Student: The target is a Uma2 family endonuclease from Hymenobacter.

Target sequence: METLAPEISDYEFERGKPMPSFNHSAIQLNIGFELKTRYREQFRFMSEINIAISGRVMVPDIGIFPKMALDMANDSIVAPQLPLTTIEILSPSQALSELISKANGYFQAGVKSCWIVVPEVRGVFLYGTPGNYTFFHHGQTLTDPATGIELPLAPLFE

Starting minibinder: DDDEDDEESSRREERMFDAFIELLRRLRRKLRRRRGSPDDDEEIQELLQQLLHSRARHRPNEGLREAYEFAAEQIITSDFLEELLREDSDDDD

The two are predicted to dock like this:
């Protein structure tokens, strides 16, 4: 391990996110579980997937892709296509503007919607285009027109 | 051309979101460490005022206003906080 500290920082900077918190990790798993339980036949859900955006790699917490089979003989480090939707979960050390900036980058590349999950208010900002969002709190069901997904939000925060 | 207006609006939105989440985090840290002293209560009241002011003042998007209102509702969970908010309403005239 020759330059561990700078290399770790470079990897986090290149990936565009810090290490997840305790609550972040639980919520990410809950989101994946609830989405797969309801929609596994229609979409492929990916965690921590590398996405090529404008000459760099970005890593959303969750990516929603069209349904696809996995090819175990032909794997790749970087996703071969963009997700339809990205999901970002705000960690305690992040500014909310950091995730909004990431979402704008995803939109510029062609992503159709971006969810920004804010655990501190138990809610989700659903962006359909830059600057245009709907806020859903945990007592509501999120509806994303880009995918047709409807997702009750309370289980995500439990 | 609308591109410049969109960029400026996006930057203002980012600043407002950052102010929102920072005020909320500061308030929750104070509530967690509250000892019941007058200084603690005054600081909590000042943070609540800042949060409510940000809610009311310059929110260009209905979703952000809704998030502020919901966050304030979640924070108001005790007679103490309700009392503080009641006193602030009397001063808003």
């Amino acid at each position: 391990m020759e330059t561990l500290a700078p290399e770790i920082s470079d990897y986090e900077f290149e990936r565009g996110k810090p290490m997840p918190s305790f609550n972040h990790s639980a919520i990410q798993l809950n989101i994946g579980f609830e989405l797969k339980t309801r929609y596994r036949e229609q979409f492929r859900f990916m965690s921590e997937i590398n996405i090529a955006i404008s000459g760099r790699v970005m890593v959303p917490d969750i990516g929603i892709f069209p349904k696809m089979a996995l090819d175990m003989a032909n794997d790749s480090i970087v996703a071969p296509q963009l997700p339809l939707t990205t999901i970002e979960i705000l960690s305690p050390s992040q500014a909310l503007s950091e995730l909004i900036s990431k979402a704008n980058g995803y939109f510029q590349a062609g992503v159709k919607s971006c969810w920004i999950v804010v655990p501190e208010v138990r809610g989700v900002f659903l962006y359909g285009t830059p600057g245009n969002y709907t806020f859903f709190h945990h007592g509501q069901t999120l509806t994303d027109p880009a995918t047709g997904i409807e997702l009750p939000l309370a289980p995500l925060f439990e | 051309d609308d591109d410049e207006d969109d960029e400026e609006s996006s930057r203002r939105e980012e600043r407002m979101f950052d102010a929102f989440i920072e005020l909320l985090r500061r308030l929750r840290r104070k509530l967690r460490r509250r000892r019941g002293s007058p200084d603690d209560d005054e600081e909590i009241q000042e943070l609540l005022q800042q949060l409510l002011h940000s809610r009311a003042r310059h929110r260009p998007n209905e979703g952000l206003r809704e998030a502020y209102e919901f966050a304030a509702e979640q924070i108001i969970t005790s007679d103490f906080l309700e009392e503080l908010l009641r006193e602030d309403s009397d001063d808003d005239d």

Every structure and binding effect here is computed, not measured.

The first variant makes the binder swaps I21M, G63N and T77E. I21, in helix 1, packs on the target's L90 and E120. In helix 3, G63 grazes the target's F125, Y133 and F135, while T77 has no steady partner. How does it rank against the start?

Tutor: Below it in predicted binding, with no reliable pose. Flexible methionine may fit less snugly than branched isoleucine, but no single swap can be blamed.

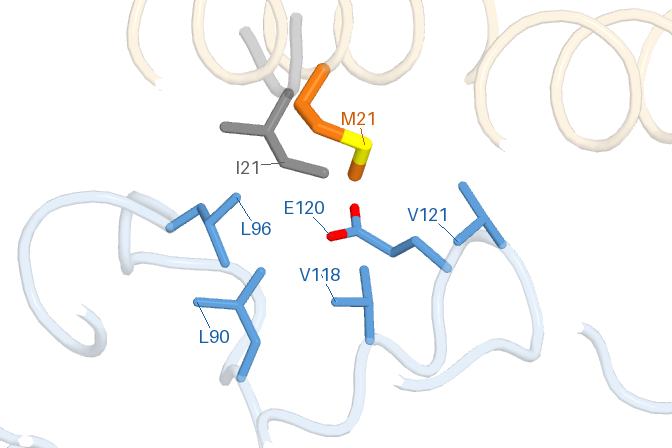
I21M near the target's L90 and E120, with the old side chain gray, the new one orange and target residues blue. Here and below, any dashes link polar atoms that lie close in one sampled model; only those that persist from model to model count as bonds in the text.

Student: Back on the start, take E14K, F17R and L24I in helix 1. E14 touches the target's S97, F17 its L96, I100, F125 and Y133, and L24 its E120. Is stronger binding predicted?

Tutor: No, far weaker, and the placement becomes uncertain. Putting charged arginine on that hydrophobic patch is a plausible cause, though untested alone.

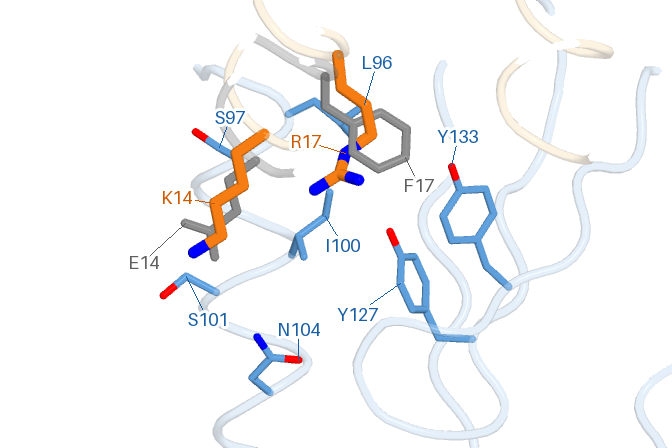
F17R and E14K near the target's L96, S97, I100 and Y133.

Student: E13 skims the target's Y127, G131 and Y133. R28 hydrogen-bonds to the target's E120 backbone, and the binder's loop residue N61 bonds to and packs on Y133. Would dropping a variant with E13Y, R28Q and N61G mean missing a better binder?

Tutor: No, predicted binding falls sharply, leaving no trustworthy pose. Glycine cannot make N61's side-chain contacts, and glutamine lacks arginine's reach and charge, so several losses may add up.

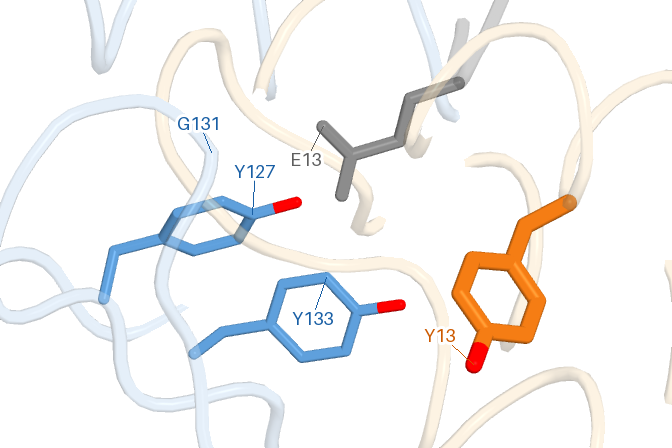
E13Y laid onto the earlier design's pose, near the target's Y127, G131 and Y133.

Student: Are R25N, L64Q and F70Y harmful or helpful? R25 hydrogen-bonds to the target's backbone at S91, P92 and Q94 and forms a salt bridge with E120. L64's backbone bonds to the target's Y133, and F70 rests on its H137 and H138.

Tutor: Very harmful, the prediction says, with no dependable pose. I suspect short, neutral asparagine cannot replace R25's network, but the other swaps may contribute.

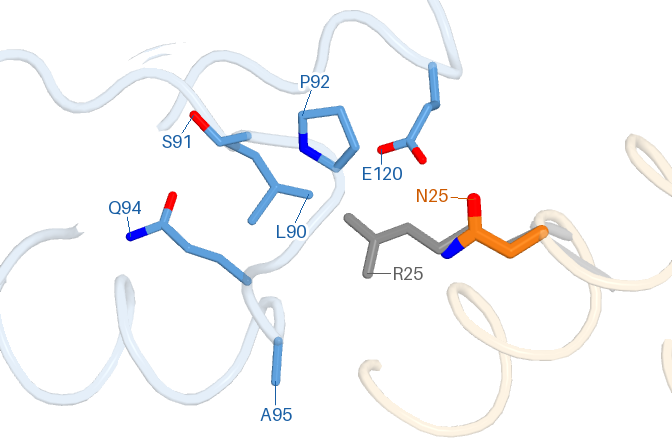
R25N laid onto the earlier design's pose, near the target's S91, P92, Q94 and E120.

Student: Should I prioritize L64T alone, at that helix 3 backbone bond to the target's Y133?

Tutor: No, predicted binding falls. T64 still hydrogen-bonds to Y133, but contacts shuffle elsewhere, with F17 losing the target's I100 and F20 its V121. Threonine favors helices less than leucine, which may unsettle the fit.

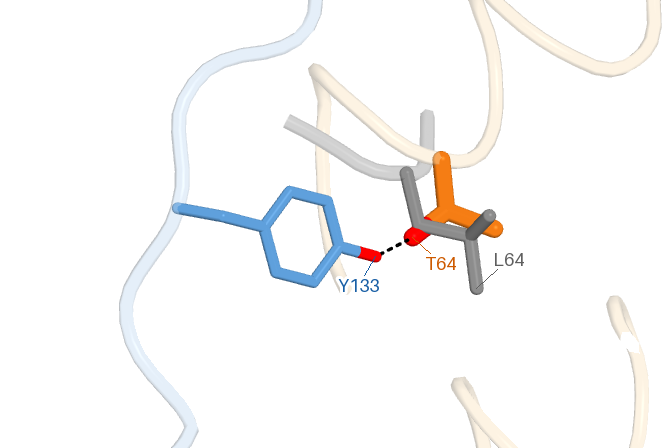
L64T beside the target's Y133.

Student: Where does F70L rank, replacing the ring on the target's H137 and H138?

Tutor: Below the start in predicted binding. Leucine keeps H137 but loses H138, and F17 slips off the target's I100 and Y133. Leucine may give up the ring's packing without gaining enough in return.

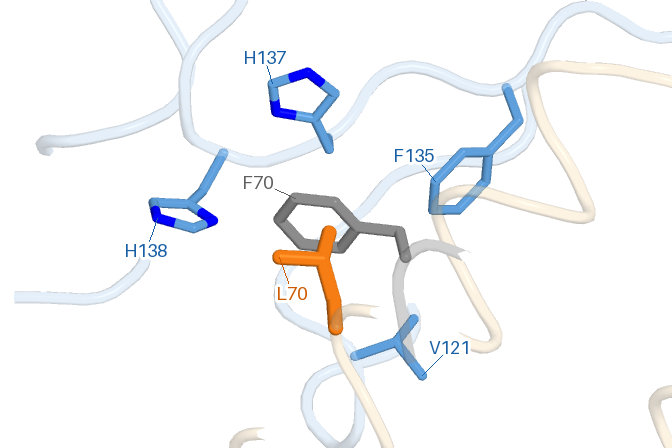
F70L near the target's H137 and H138.

Student: Is R28D, at helix 1's bond to the target's E120 backbone, predicted to bind more strongly?

Tutor: No, much more weakly, and no convincing complex emerges. Aspartate cannot donate that hydrogen bond, and its negative charge probably repels E120.

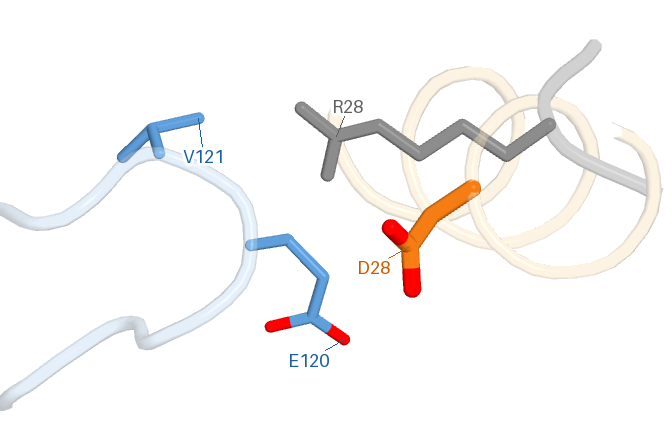
R28D near the target's E120 and V121.

Student: F20, in helix 1, packs on the target's V121. Would skipping F20I cost me a better binder?

Tutor: No, predicted binding declines. I20 finds no steady partner and the pose shifts, with L24 and R28 losing the target's E120 and L64 its bond to Y133. The larger ring may help seat the helix.

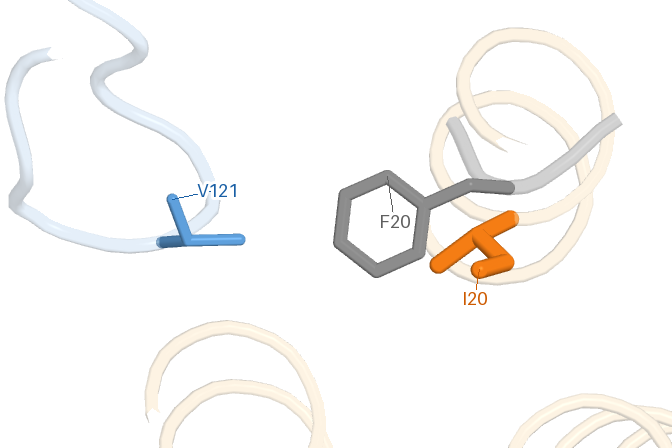
F20I beside the target's V121.

Student: Is R25Q harmful or helpful, where arginine holds the target's E120 and the loop from S91 to Q94?

Tutor: Severely harmful in the prediction, with no credible pose, so the start remains the best design so far. This swap isolates R25. Like asparagine, glutamine can hydrogen-bond, but the site seems to need arginine's length, charge and multiple donors.

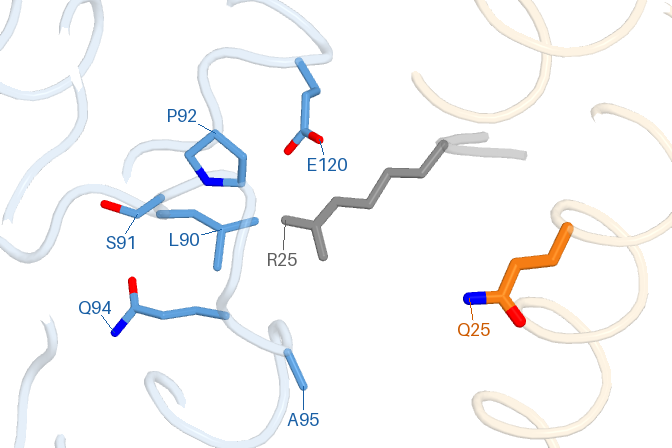
R25Q laid onto the earlier design's pose, near the target's S91, P92, Q94 and E120.

Student: Should I prioritize S10R, G63N and A67F together? S10 brushes the target's N104, G63 barely reaches its F125, Y133 and F135, and A67, in helix 3, packs on F125 and F135.

Tutor: Yes, predicted binding rises, making this the best design so far. R10 packs on the target's G131, N63 hydrogen-bonds to its Y133 and F135 backbone, and F67 covers V121, F125 and F135. Larger side chains plausibly fill unused space, though the credit cannot be divided. G63N also appeared in the first variant, so its company matters.

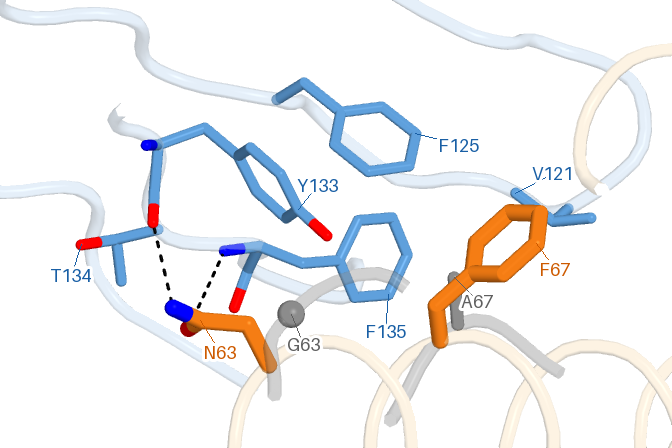
A67F and G63N against the target's V121, F125, Y133, T134 and F135.

Student: Building on that, how does a variant with F70A, T77E and D92I rank? F70 sits on the target's H137 and H138, while T77 and helix 4's D92 make no lasting contact.

Tutor: Higher in predicted binding, so all three swaps carry forward. A70 packs on the target's V121 and F135, E77 forms a salt bridge with its R122, and I92 stays off the interface. E66 also gains contact with F135. Leucine at 70 did worse earlier, so smaller is not simply better. Alanine may suit the new F67 neighbor, or the salt bridge may drive the gain.

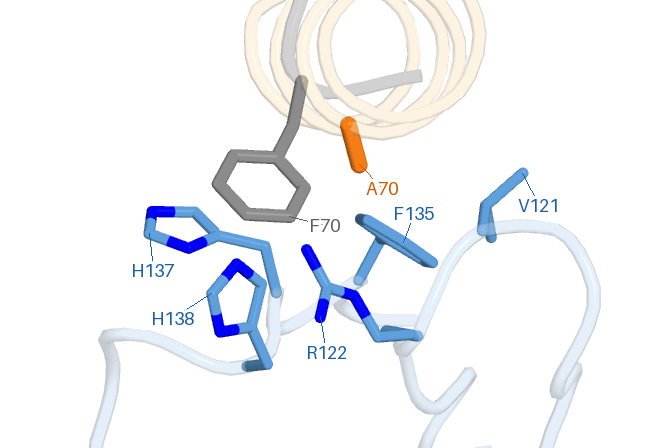
F70A near the target's V121, F135, H137 and H138.

Student: On this new best design, F67 packs against the target's V121, F125 and F135. Is F67R expected to bind more strongly?

Tutor: No, far more weakly, with no settled placement. Burying a charge against those nonpolar side chains is probably costly.

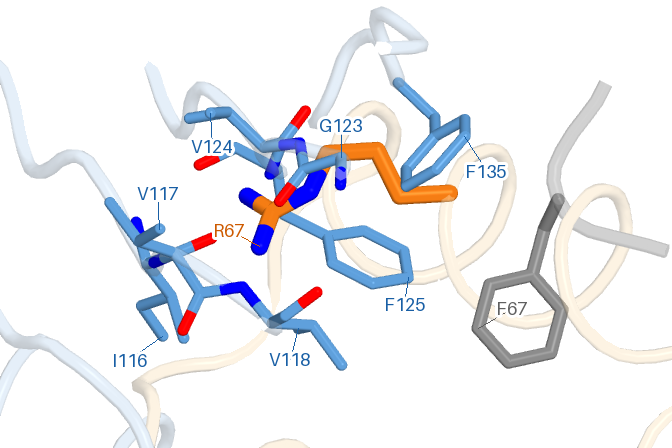
F67R laid onto the earlier design's pose, near the target's V118, F125 and F135.

Student: E13 now bonds to and packs on the target's Y133, R26 has no steady partner, and N63 bonds to the target's Y133 and F135 backbone. Would I miss out by dropping E13Y, R26L and N63T?

Tutor: No, predicted binding drops steeply and the pose is unresolved. Threonine may not reach the strand as asparagine does. Both variants containing E13Y fare badly, but neither isolates it.

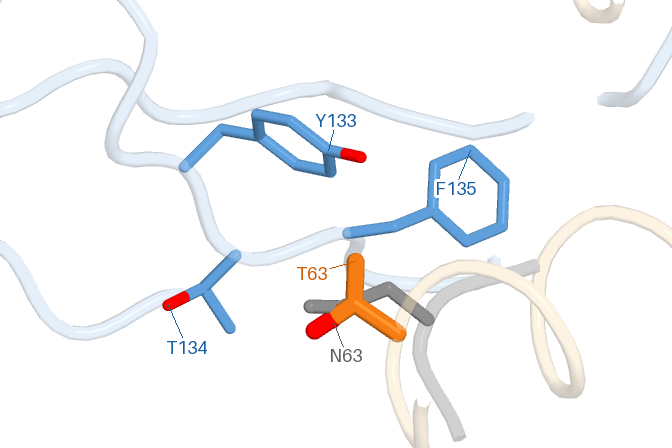
N63T near the target's Y133, T134 and F135.

Student: Are R11A, E13D and G36E harmful or helpful? Of the old residues, only E13 holds the target steadily, at Y133.

Tutor: Harmful, by prediction. A11 and E36 remain unengaged, D13 only grazes Y133, and R25 loses its packing on the target's E120. Aspartate keeps the charge but seems too short for the hydrogen bond.

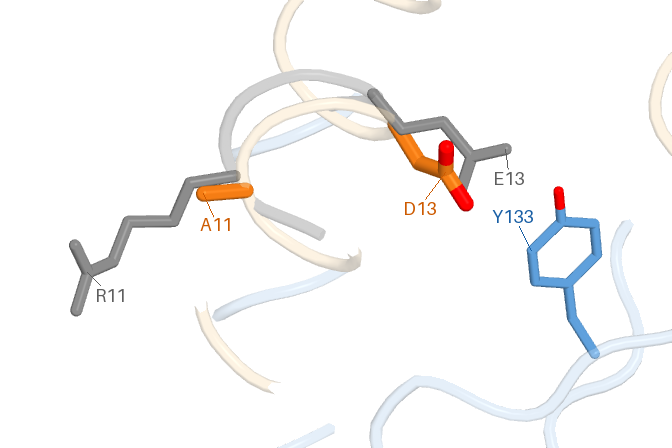
E13D and R11A, with the target's Y133.

Student: Should I prioritize E14D, F67Y and E77Q? E14 now packs on the target's I100, F67 on its V121, F125 and F135, and E77 pairs with its R122.

Tutor: No, predicted binding falls, so the F70A, T77E and D92I variant remains the best design so far. D14 and Y67 keep their partners, but Q77 scarcely meets R122. The lost salt bridge is the clearest suspect, though tyrosine's hydroxyl may also suit the nonpolar patch poorly.

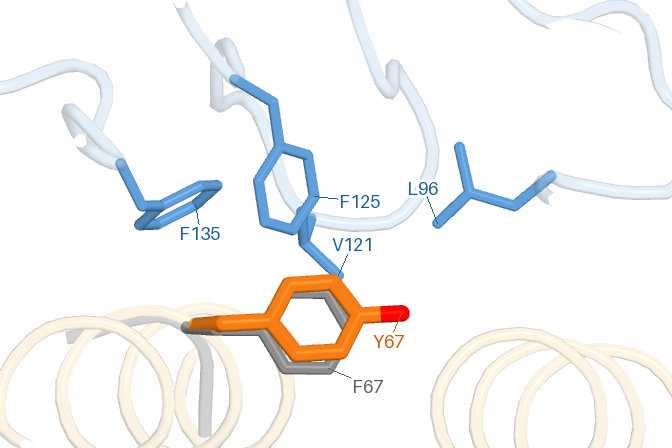
F67Y against the target's V121, F125 and F135.

Student: Q74, in helix 3, packs on the target's R122. Where does Q74V rank against the best design so far?

Tutor: Above it in predicted binding, so the swap is kept. V74 packs on the target's V121, probably extending the hydrophobic contact beside F67 and A70. The gain comes even though R28 loses its bond to the target's E120 backbone.

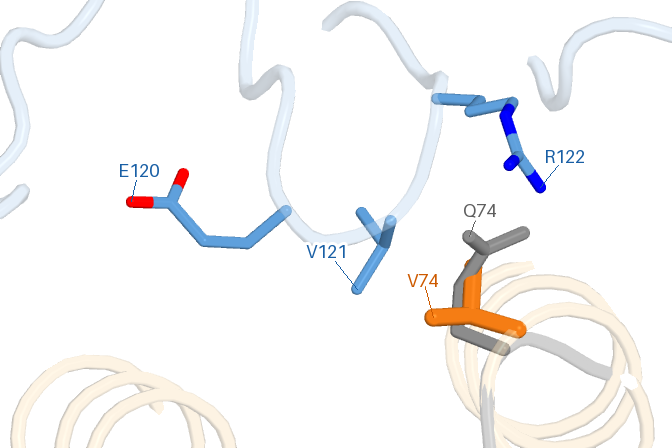
Q74V near the target's V121 and R122.

Student: Which design is best overall, and what does this target want?

Tutor: The one combining S10R, G63N, A67F, F70A, Q74V, T77E and D92I. It has a confidently modelled interface and far better predicted binding than the start.

Final sequence: DDDEDDEESRRREERMFDAFIELLRRLRRKLRRRRGSPDDDEEIQELLQQLLHSRARHRPNENLREFYEAAAEVIIESDFLEELLREDSDDID

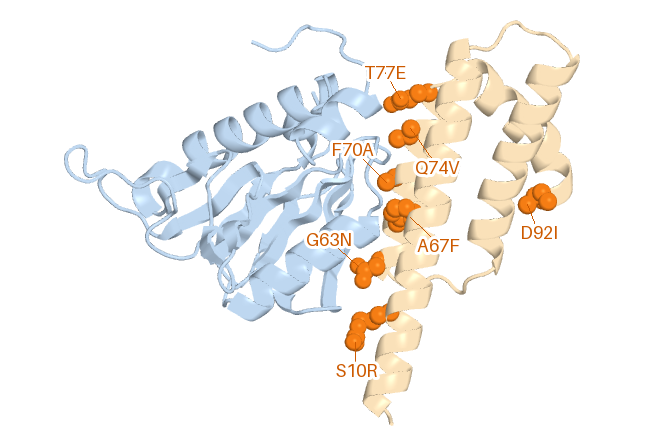
The whole final complex, with the target pale blue, the binder pale orange and side chains that differ from the start as orange spheres.

The predictions favor a hydrophobic center. The binder's F17 and I21 cover the target's patch around L90, L96 and F125, while F67, small A70 and V74 gather around its V121.

Around that center, they favor polar side chains with the right reach. The binder's R25 holds the target's E120 and nearby loop backbone, D18 bonds to L96 and S97, E13 to Y133, and N63 to the strand backbone. E77 pairs with the target's R122. Of these, only R25 is tested by a single swap.

They disfavor neutral replacements for R25, arginine at binder position 67, an acid at 28, isoleucine at 20 and threonine at 64. More tentatively, they argue against putting a charge at 17, shortening E13 or neutralizing E77.